# Substitutions in an antibody Fv against the Obg OCT domain

The target is the OCT domain of the GTPase Obg from Acetivibrio thermocellus.

Target sequence: YTAVEEEPFNIRKENGVFVVEGSWVQRLVRSVNFDNYESLQYFQRAIRRKGIVDALESMGINEGDTVRMYDLEFEYFR

Starting Fv, numbered sequentially along each chain: VH: QVQLVQSGAEVKKPGASVKVSCKAFGYFNLRQQMHWVRQAPGQGLEWVGWIRFADGKTNYAQKFQGRVTMTRDTSISTAYMELSRLRSDDTAVYYCARVSIELFGLDIWGQGTMVTVSS VL: DIQMTQSPSSVSASVGDRVTIACRASESVYGGLNWYQQRPGKAPQLLIYAASTLYSGVPSRFSGSGSGTDFTLTINSLQPEDFATYYCQQVYSSRWTFGGGTKLEIK

The two are predicted to dock like this:
């Protein structure tokens, strides 16, 4: 068995916005269709499994704060 | 803070068309859908359809296919809904509403636009 | 299209009462079910999303439950501002549909 290495992501705070970057993040955002229930559920599960949500929380994100992933912006809700 | 402001009330005759606008103030997410929901006086909510700002893709309720056209102008963050061949049972308040990507729910609603169709 | 059936169509209750409102889908919508509150003369407001999660600022006396085809909105200890019409909505399929509404009236 060979373990699959996970690609890194980076989060920085810029002008009150939490900016999430990385090649994996960019590919996820490009591949997800945000016009239906199943693709939104997939997106939400993917960023949780990747550890992005935990990382945002450890940086002190609050409900209603803005998260940016390339051309996608959304408000954070638990 | 996101706010949706709709165009003013309209009075139309049967057979005419109406075009309602909905301008978004605050964050503008091109990947979001703008939904339209109508409510006839004393009646329930009726989903009309949505338009996606990024590419103008639309999805209409079957009842409105062929009579409704949704468009948008991304440069002014405005969505439009046009309903043609109006009849008296199209009299309703027409709401625009934003879908939240995180919630997949209509979390921000416009104030509504009354459209009255009478001879 | 997925049909959403609400029951009852109206209910009379007193302040302090507990009320339950049912919503049934004609086929499974899994957890893709929202609830809206509409006060007279106002636009609807999102109340509950994903069947059971309260929208920001919604009082804890509201709760949602269910999955698949059968869903319930519960209001514990009714307040005067809760007398409104409540709509369920499925967001699972490509064409969204609302229930017919349940009008909650003061007794």
């Amino acid at each position: 068995y060979t373990a699959v290495e996970e690609e890194p992501f980076n989060i920085r705070k810029e002008n009150g916005v939490f900016v999430v970057e990385g090649s994996w993040v960019q590919r996820l955002v490009r591949s997800v269709n945000f016009d239906n229930y199943e693709s939104l559920q997939y997106f939400q599960r993917a960023i949780r499994r990747k550890g992005i949500v935990d990382a945002l929380e450890s940086m002190g994100i609050n409900e209603g704060d803005t998260v940016r992933m390339y051309d996608l912006e959304f408000e954070y809700f638990r | 803070q996101v706010q949706l402001v709709q165009s003013g009330a309209e009075v139309k005759k049967p057979g005419a068309s109406v075009k309602v606008s909905c301008k978004a103030f605050g964050y503008f997410n091109l990947r979001q859908q703008m939904h339209w929901v109508r409510q006839a006086p004393g009646q329930g909510l009726e989903w009309v359809g949505w338009i996606r700002f990024a590419d103008g893709k639309t999805n209409y309720a079957q009842k409105f296919q062929g009579r409704v056209t949704m468009t948008r102008d991304t440069s002014i963050s405005t969505a439009y809904m046009e309903l043609s061949r109006l009849r008296s049972d199209d009299t309703a308040v027409y709401y625009c509403a934003r879908v939240s990507i995180e919630l997949f729910g209509l979390d921000i609603w416009g104030q509504g636009t009354m459209v009255t169709v009478s001879s | 299209d997925i049909q959403m059936t609400q029951s009852p169509s109206s209910v009379s209750a007193s302040v302090g009462d507990r009320v339950t409102i049912a919503c049934r889908a004609s086929e499974s919508v899994y957890g893709g079910l929202n609830w809206y509150q509409q006060r007279p003369g106002k636009a609807p407001q999102l109340l509950i999303y994903a069947a059971s999660t309260l929208y920001s600022g919604v009082p804890s006396r509201f709760s949602g439950s269910g999955s698949g085809t059968d869903f319930t909105l519960t209001i514990n200890s009714l307040q005067p501002e809760d007398f409104a019409t409540y709509y369920c909505q499925q967001v699972y399929s490509s064409r969204w549909t609302f229930g017919g509404g349940t009008k909650l009236e003061i007794k």

Every structure and every effect on binding described here comes from computation, not experiment.

## Heavy Arg31 to Met

Heavy Arg31, in CDR-H1, forms a salt bridge with target Asp71, lies against target Phe34 and Leu72, and hydrogen-bonds to the backbone of target Val29. Carrying Met here, the binder is predicted to be about unchanged in binding, so the starting design remains the baseline.

Met only grazes target Phe34 and Asp71, while new contacts appear elsewhere, including light-chain backbone hydrogen bonds to target Tyr37. Either these compensate or the arginine contributes less than its contacts suggest.

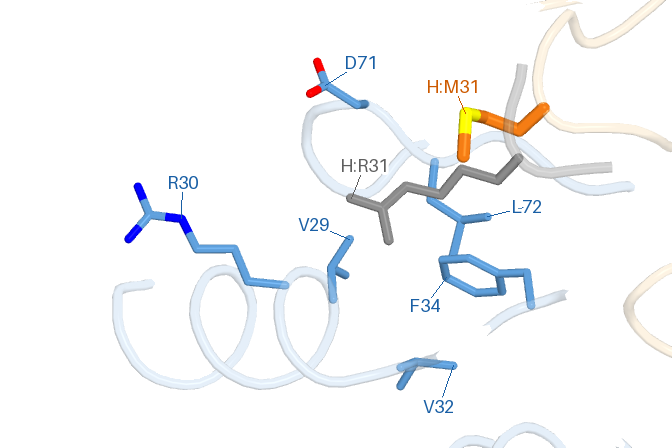
Heavy Arg31 to Met near target Phe34, Asp71 and Leu72, with the old side chain gray, the new one orange and target residues blue. Each close-up shows one of several predicted models, with close polar atoms joined by dashes; the text counts only contacts that most of the models share.

## Heavy Glu102 to Leu

Heavy Glu102, in CDR-H3, rests against target Phe74, Glu75 and Phe77. It hydrogen-bonds to the backbone of target Glu75 and, through its own backbone, to target Gln44. In the modelled complex, the Leu variant binds more favorably than the baseline and replaces it.

Leu keeps the bond to target Gln44 and settles against target Phe43 and Phe74. This aromatic patch probably suits a hydrocarbon better than a carboxylate, which must shed water beside another acid.

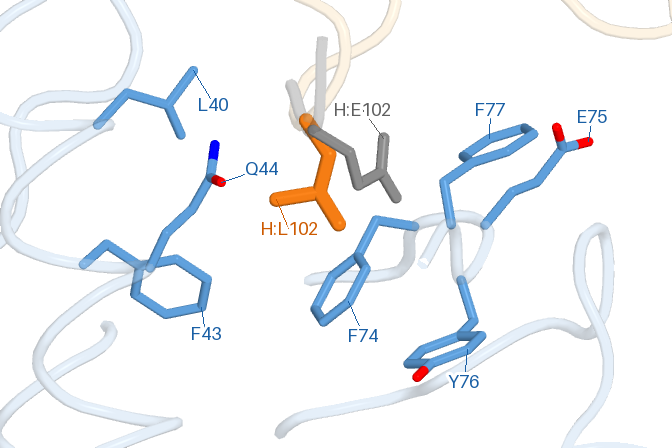
Heavy Glu102 to Leu among target Phe43, Gln44, Phe74, Glu75 and Phe77.

## Light Gly31 to Leu

Light Gly31, in CDR-L1, just reaches target Tyr37. The Leu variant is predicted to perform on par with the baseline and is not kept.

Leu makes the same glancing contact, so the added bulk apparently finds little to cover.

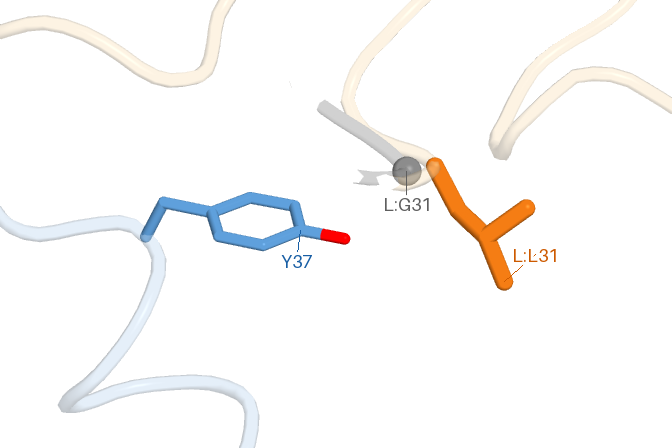
Light Gly31 to Leu beside target Tyr37.

## Light Gly31 to Asp and light Tyr92 to Leu

The same glycine now becomes Asp, while Leu replaces light Tyr92, a CDR-L3 residue that lies against target Tyr37 and Glu38 and hydrogen-bonds to the latter. Here the pair slightly raises predicted binding, and both substitutions enter the baseline.

Light Asp31 hydrogen-bonds to target Tyr37 through both backbone and side chain. Light Leu92 still touches target Glu38, without the hydrogen bond, and light Val91 now meets target Tyr37. A better fit around that tyrosine may explain the gain, though neither substitution is isolated.

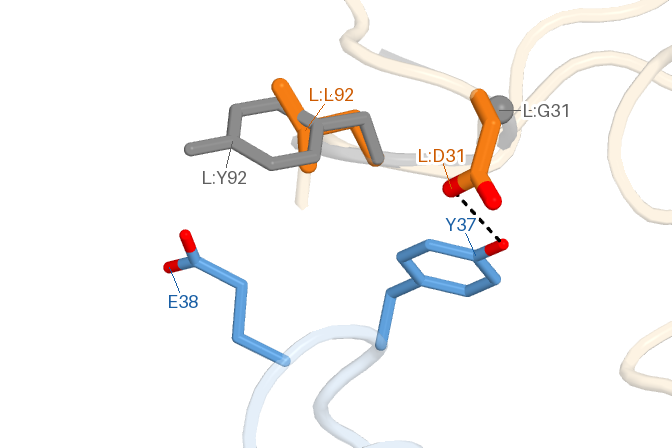
Light Gly31 to Asp and light Tyr92 to Leu with target Tyr37 and Glu38.

## Heavy Leu102 to Glu

This candidate restores Glu in place of heavy Leu102, which contacts target Phe43, Gln44 and Phe74. The binder is expected to attach far less firmly, so Leu stays.

Glu retains the backbone bond to target Gln44 and touches target Phe74 and Phe77, but loses target Phe43. The reversal supports the idea that this patch disfavors a negative charge.

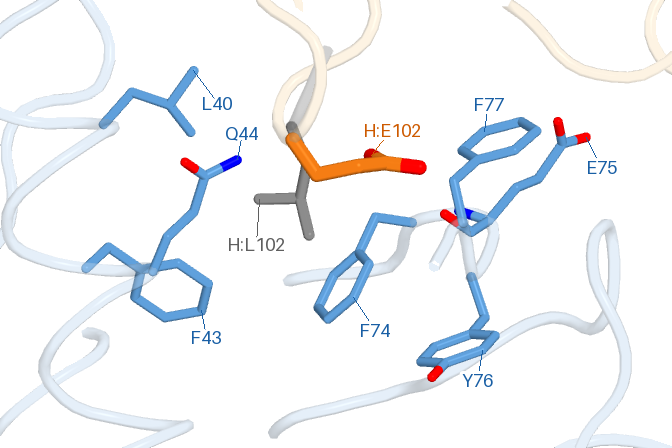
Heavy Leu102 to Glu among target Phe43, Gln44, Phe74 and Phe77.

## Heavy Leu102 to Tyr and heavy Phe104 to Asn

Tyr replaces heavy Leu102 on the aromatic patch, and Asn replaces heavy Phe104, which spans target Asp35, Asn36, Tyr37 and Leu40. Carrying both, the binder is greatly impaired in predicted binding, and the baseline stands.

Heavy Tyr102 touches target Phe74 and Phe77 and hydrogen-bonds to target Arg48 and the target Phe77 backbone. Heavy Asn104, however, keeps only target Leu40, and heavy Arg52 loses its salt bridge to target Asp35. Removing the phenyl ring is a plausible cause, but the tyrosine may share the blame.

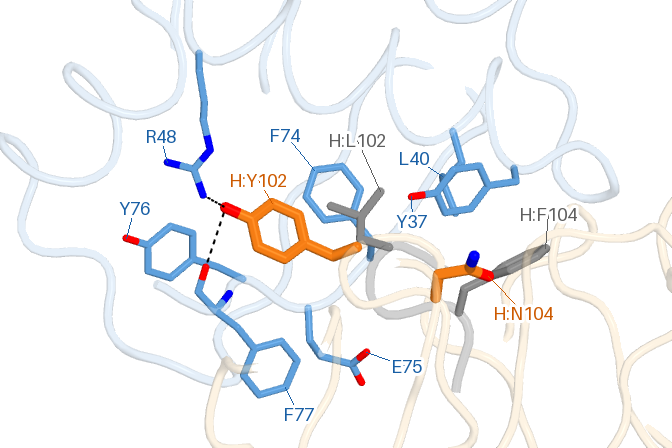
Heavy Leu102 to Tyr and heavy Phe104 to Asn with target Tyr37, Leu40, Arg48, Phe74 and Phe77.

## Heavy Leu103 to His and light Gly32 to Phe

Heavy Leu103 leans on target Phe77, and light Gly32 brushes target Tyr37. In the modelled complex, the variant with His and Phe at these positions binds far less favorably than the baseline and is dropped.

The binder cannot be placed reliably, so there are no new contacts to interpret. A ring may not fit where glycine sat, or His may be too polar a partner for target Phe77.

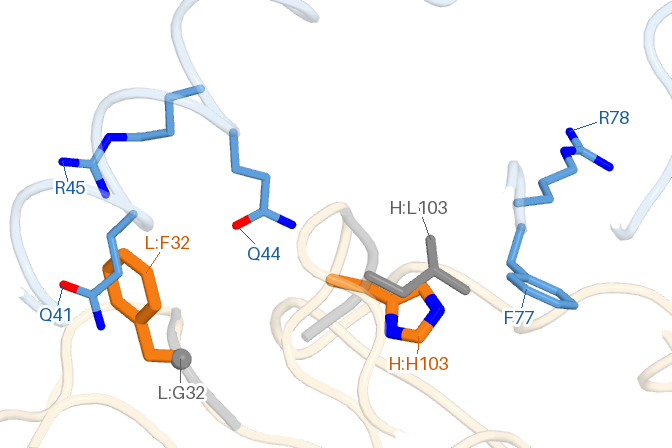
Heavy Leu103 to His and light Gly32 to Phe near target Gln41, Gln44 and Phe77, with the old binder laid onto the new pose.

## Heavy Arg98 to Lys and light Tyr49 to Arg

Heavy Arg98, in CDR-H3, forms a salt bridge with target Glu75, while light Tyr49, in the framework, skims target Phe77 and Arg78. With Lys and Arg respectively, the candidate is predicted to perform worse than the baseline and is set aside.

Light Arg49 gains a hydrogen bond to the target Arg78 backbone, but heavy Lys98 hardly reaches target Glu75. The shorter side chain keeps the charge yet loses the salt bridge, which may account for the pair's result.

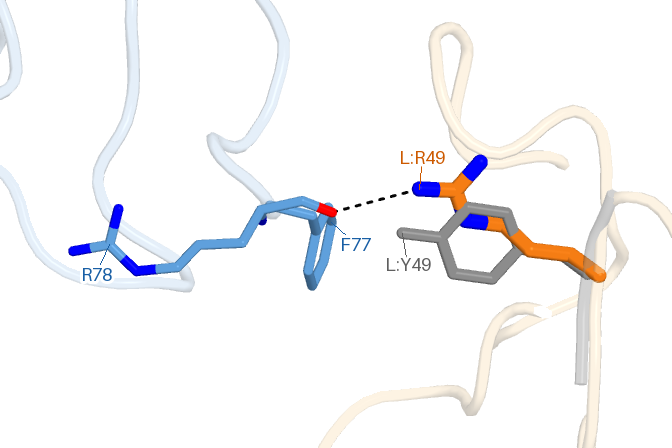
Light Tyr49 to Arg beside target Phe77 and Arg78.

## Heavy Gly56 to Ala, heavy Val99 to Leu and light Tyr30 to Lys

Heavy Gly56 and Val99 have no persistent target contact, and light Tyr30, in CDR-L1, only grazes target Glu38. Here the three substitutions slightly raise predicted binding and are carried forward.

Light Lys30 lies along target Glu38 and forms a salt bridge with it, while the two heavy positions still make no lasting contact. Charge pairing is the likeliest reason, although indirect effects on the heavy loops cannot be excluded.

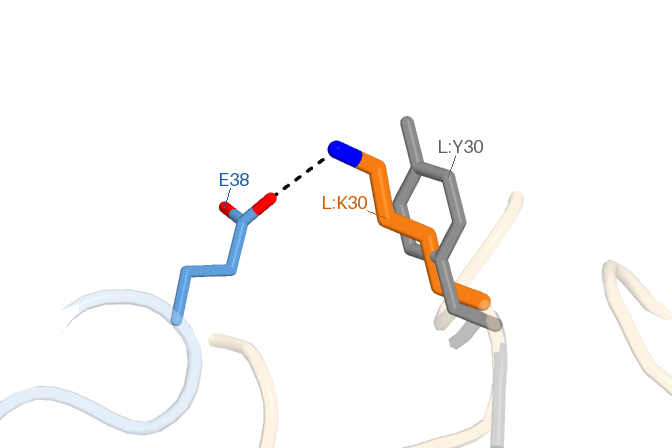
Light Tyr30 to Lys beside target Glu38.

## Light Val91 to Asp

Light Val91, in CDR-L3, sits against target Tyr37. Carrying Asp instead, the binder is expected to attach far less firmly, so Val stays.

No trustworthy arrangement of the complex emerges. Presumably a carboxylate is costly to bury where a small hydrophobic group met the tyrosine.

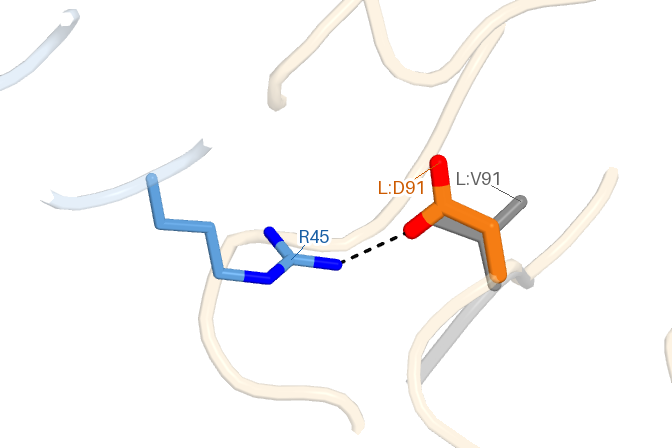
Light Val91 to Asp near target Arg45, with the old binder laid onto the new pose.

## Heavy Arg31 to Ser and light Thr53 to Asn

Heavy Arg31 still pairs with target Asp71 and touches target Phe34 and Leu72, whereas light Thr53, in CDR-L2, has no stable contact. Carrying Ser and Asn respectively, the binder is improved in predicted binding and becomes the baseline.

Heavy Ser31 hydrogen-bonds to the target Asp71 backbone, and light Asn53 remains uninvolved. Heavy Tyr27 gains target Thr66 and heavy Ile101 gains target Phe74, although heavy Leu102 loses target Phe43. Since Met was neutral at heavy position 31, a short polar side chain may let the loops settle better than a long one, but Ser is not tested alone.

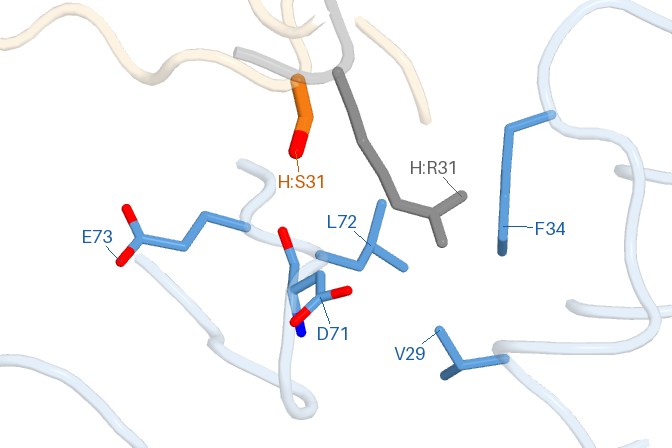
Heavy Arg31 to Ser near target Phe34, Asp71 and Leu72.

## Heavy Phe28 to Thr, Phe53 to Pro and Asp107 to Asn

Heavy Phe28 and Phe53 make no lasting target contact, while heavy Asp107 sits near the like charge of target Glu75. In the modelled complex, the triple variant binds about as favorably as the baseline, which is retained.

Heavy Asn107 removes the charge opposition and brushes target Phe77, and heavy Ile101 trades target Phe74 for target Phe34. Either the repulsion is mild or the other changes cancel its relief.

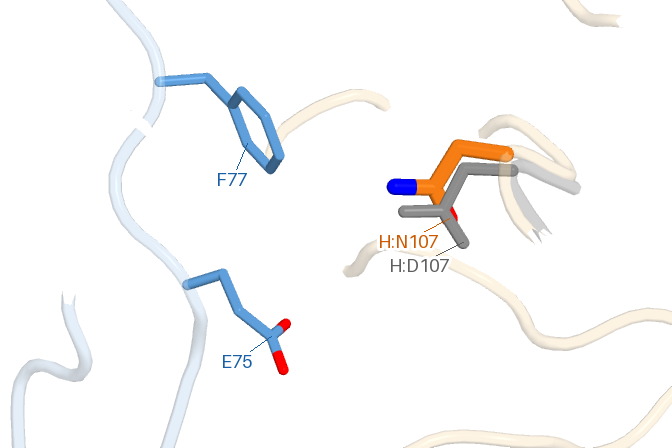
Heavy Asp107 to Asn near target Glu75 and Phe77.

## Heavy Phe28 to Thr and light Arg95 to Ser

Neither heavy Phe28, in CDR-H1, nor light Arg95, in CDR-L3, engages the target consistently. The Thr and Ser variant is predicted to perform on par with the baseline and is not adopted.

The replacements are equally uninvolved, which probably explains the result. A new contact between heavy Tyr27 and target Glu73 brings no evident benefit.

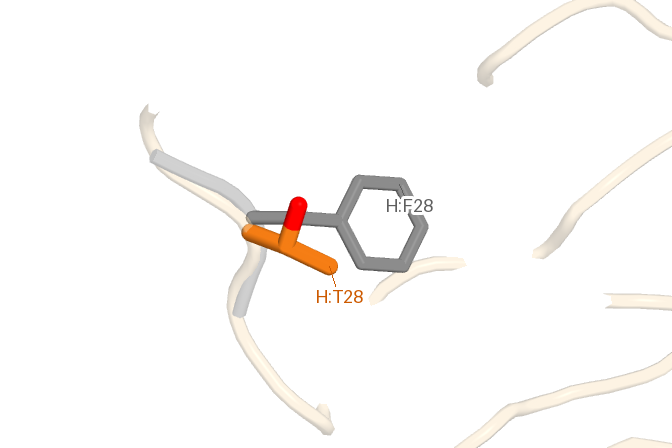
Heavy Phe28 to Thr, with no target residue close enough to draw.

## Heavy Lys57 to Ser

Heavy Lys57, in CDR-H2, forms a salt bridge with target Asp35. Here Ser keeps predicted binding roughly steady, and the baseline keeps Lys.

Ser loses the bridge and finds no other partner. The interaction may be dispensable because heavy Arg52 also pairs with that aspartate.

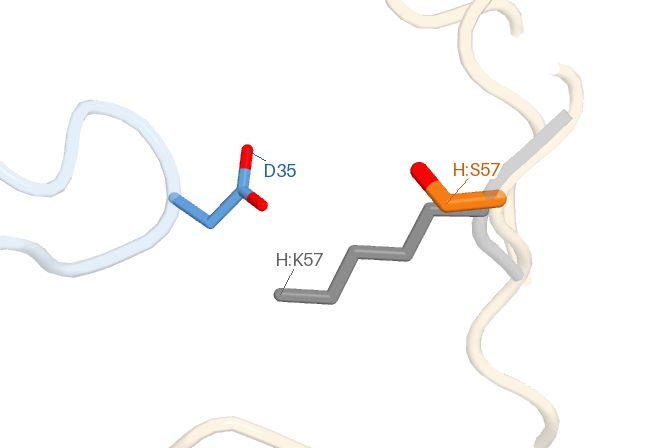
Heavy Lys57 to Ser beside target Asp35.

## Heavy Leu102 to Trp

Heavy Leu102 now touches target Gln44 and Phe74, with its backbone bonded to the glutamine. Carrying Trp, the binder is expected to attach more firmly, and this candidate becomes the baseline.

Trp preserves those contacts, extends to target Ile47, Tyr76 and Phe77, and hydrogen-bonds to the target Phe77 backbone. Light Asp31 also gains a hydrogen bond to target Gln41. The indole probably fills the hydrophobic space between helix and strand more fully than Leu, while offering a hydrogen-bond donor without a charge.

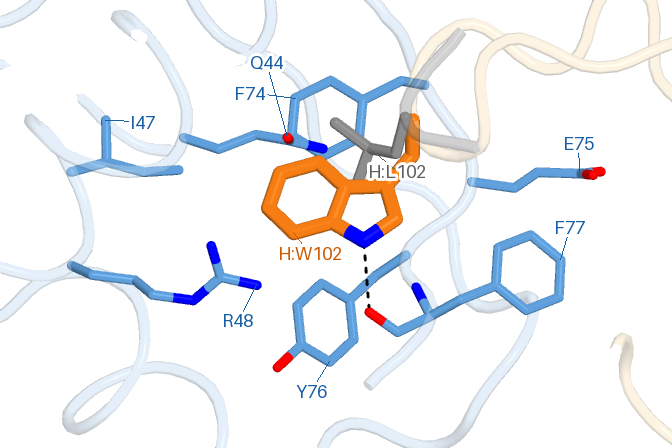
Heavy Leu102 to Trp among target Gln44, Ile47, Phe74, Tyr76 and Phe77.

## Heavy Trp102 to Phe and light Lys30 to Ser

Phe replaces heavy Trp102 across that patch, and Ser replaces light Lys30, the salt-bridge partner of target Glu38. Here the pair sharply lowers predicted binding, and neither is kept.

Heavy Phe102 retains the aromatic neighbors but loses target Ile47 and the bond to the target Phe77 backbone. Light Ser30 no longer holds target Glu38, and light Asp31 loses its close fit against target Tyr37 and its bond to target Gln41. Both sites give up contacts, so the cost cannot be assigned to either alone.

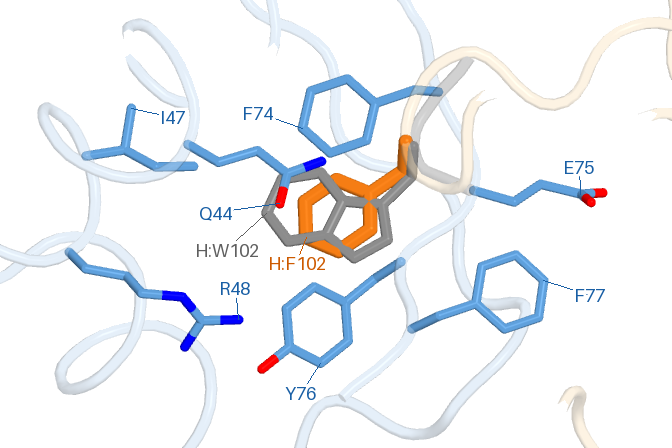
Heavy Trp102 to Phe among target Gln44, Ile47, Phe74, Tyr76 and Phe77.

## The resulting design

The best design overall is: VH: QVQLVQSGAEVKKPGASVKVSCKAFGYFNLSQQMHWVRQAPGQGLEWVGWIRFADAKTNYAQKFQGRVTMTRDTSISTAYMELSRLRSDDTAVYYCARLSIWLFGLDIWGQGTMVTVSS VL: DIQMTQSPSSVSASVGDRVTIACRASESVKDGLNWYQQRPGKAPQLLIYAASNLYSGVPSRFSGSGSGTDFTLTINSLQPEDFATYYCQQVLSSRWTFGGGTKLEIK

It carries heavy Ser31, Ala56, Leu99 and Trp102 with light Lys30, Asp31, Asn53 and Leu92. It is predicted to bind far better than the starting Fv, and its interface is modelled with confidence.

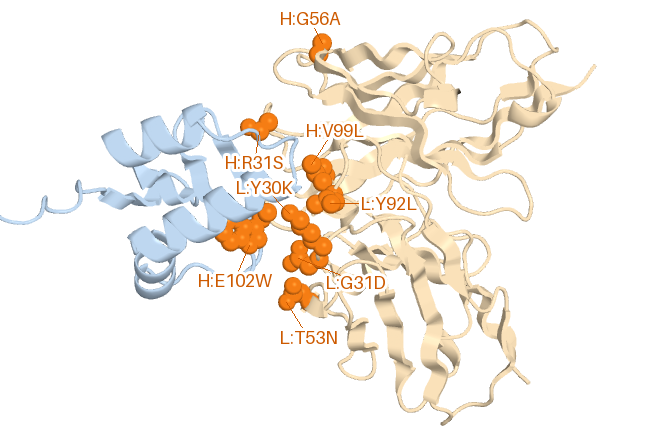
The whole final complex, with the target pale blue, the binder pale orange and side chains that differ from the start as orange spheres.

## What this target wants from a binder

Most clearly, the predictions favor a large, uncharged side chain at heavy position 102, facing target Ile47, Phe74, Tyr76 and Phe77. Single substitutions put Trp above Leu and Leu above Glu. Heavy Leu103 and Phe104 extend the hydrophobic surface and appear worth keeping, although each was changed only as part of a pair.

Around target Tyr37 and Glu38, they favor hydrophobic light Val91. Slight gains from combined substitutions also support a hydrogen-bonding Asp at light position 31, a positive Lys at light position 30 and Leu at light position 92. On the heavy chain, again from paired substitutions, the evidence points to Arg98 for reaching target Glu75 and a small polar residue at position 31 for the target Asp71 backbone.

The predictions argue against acids at heavy position 102 or light position 91 and, less certainly, against polar replacements at heavy positions 103 and 104 or bulk at light position 32. Not every salt bridge needs protecting: those made by heavy Arg31 and Lys57 can each be lost at little predicted cost.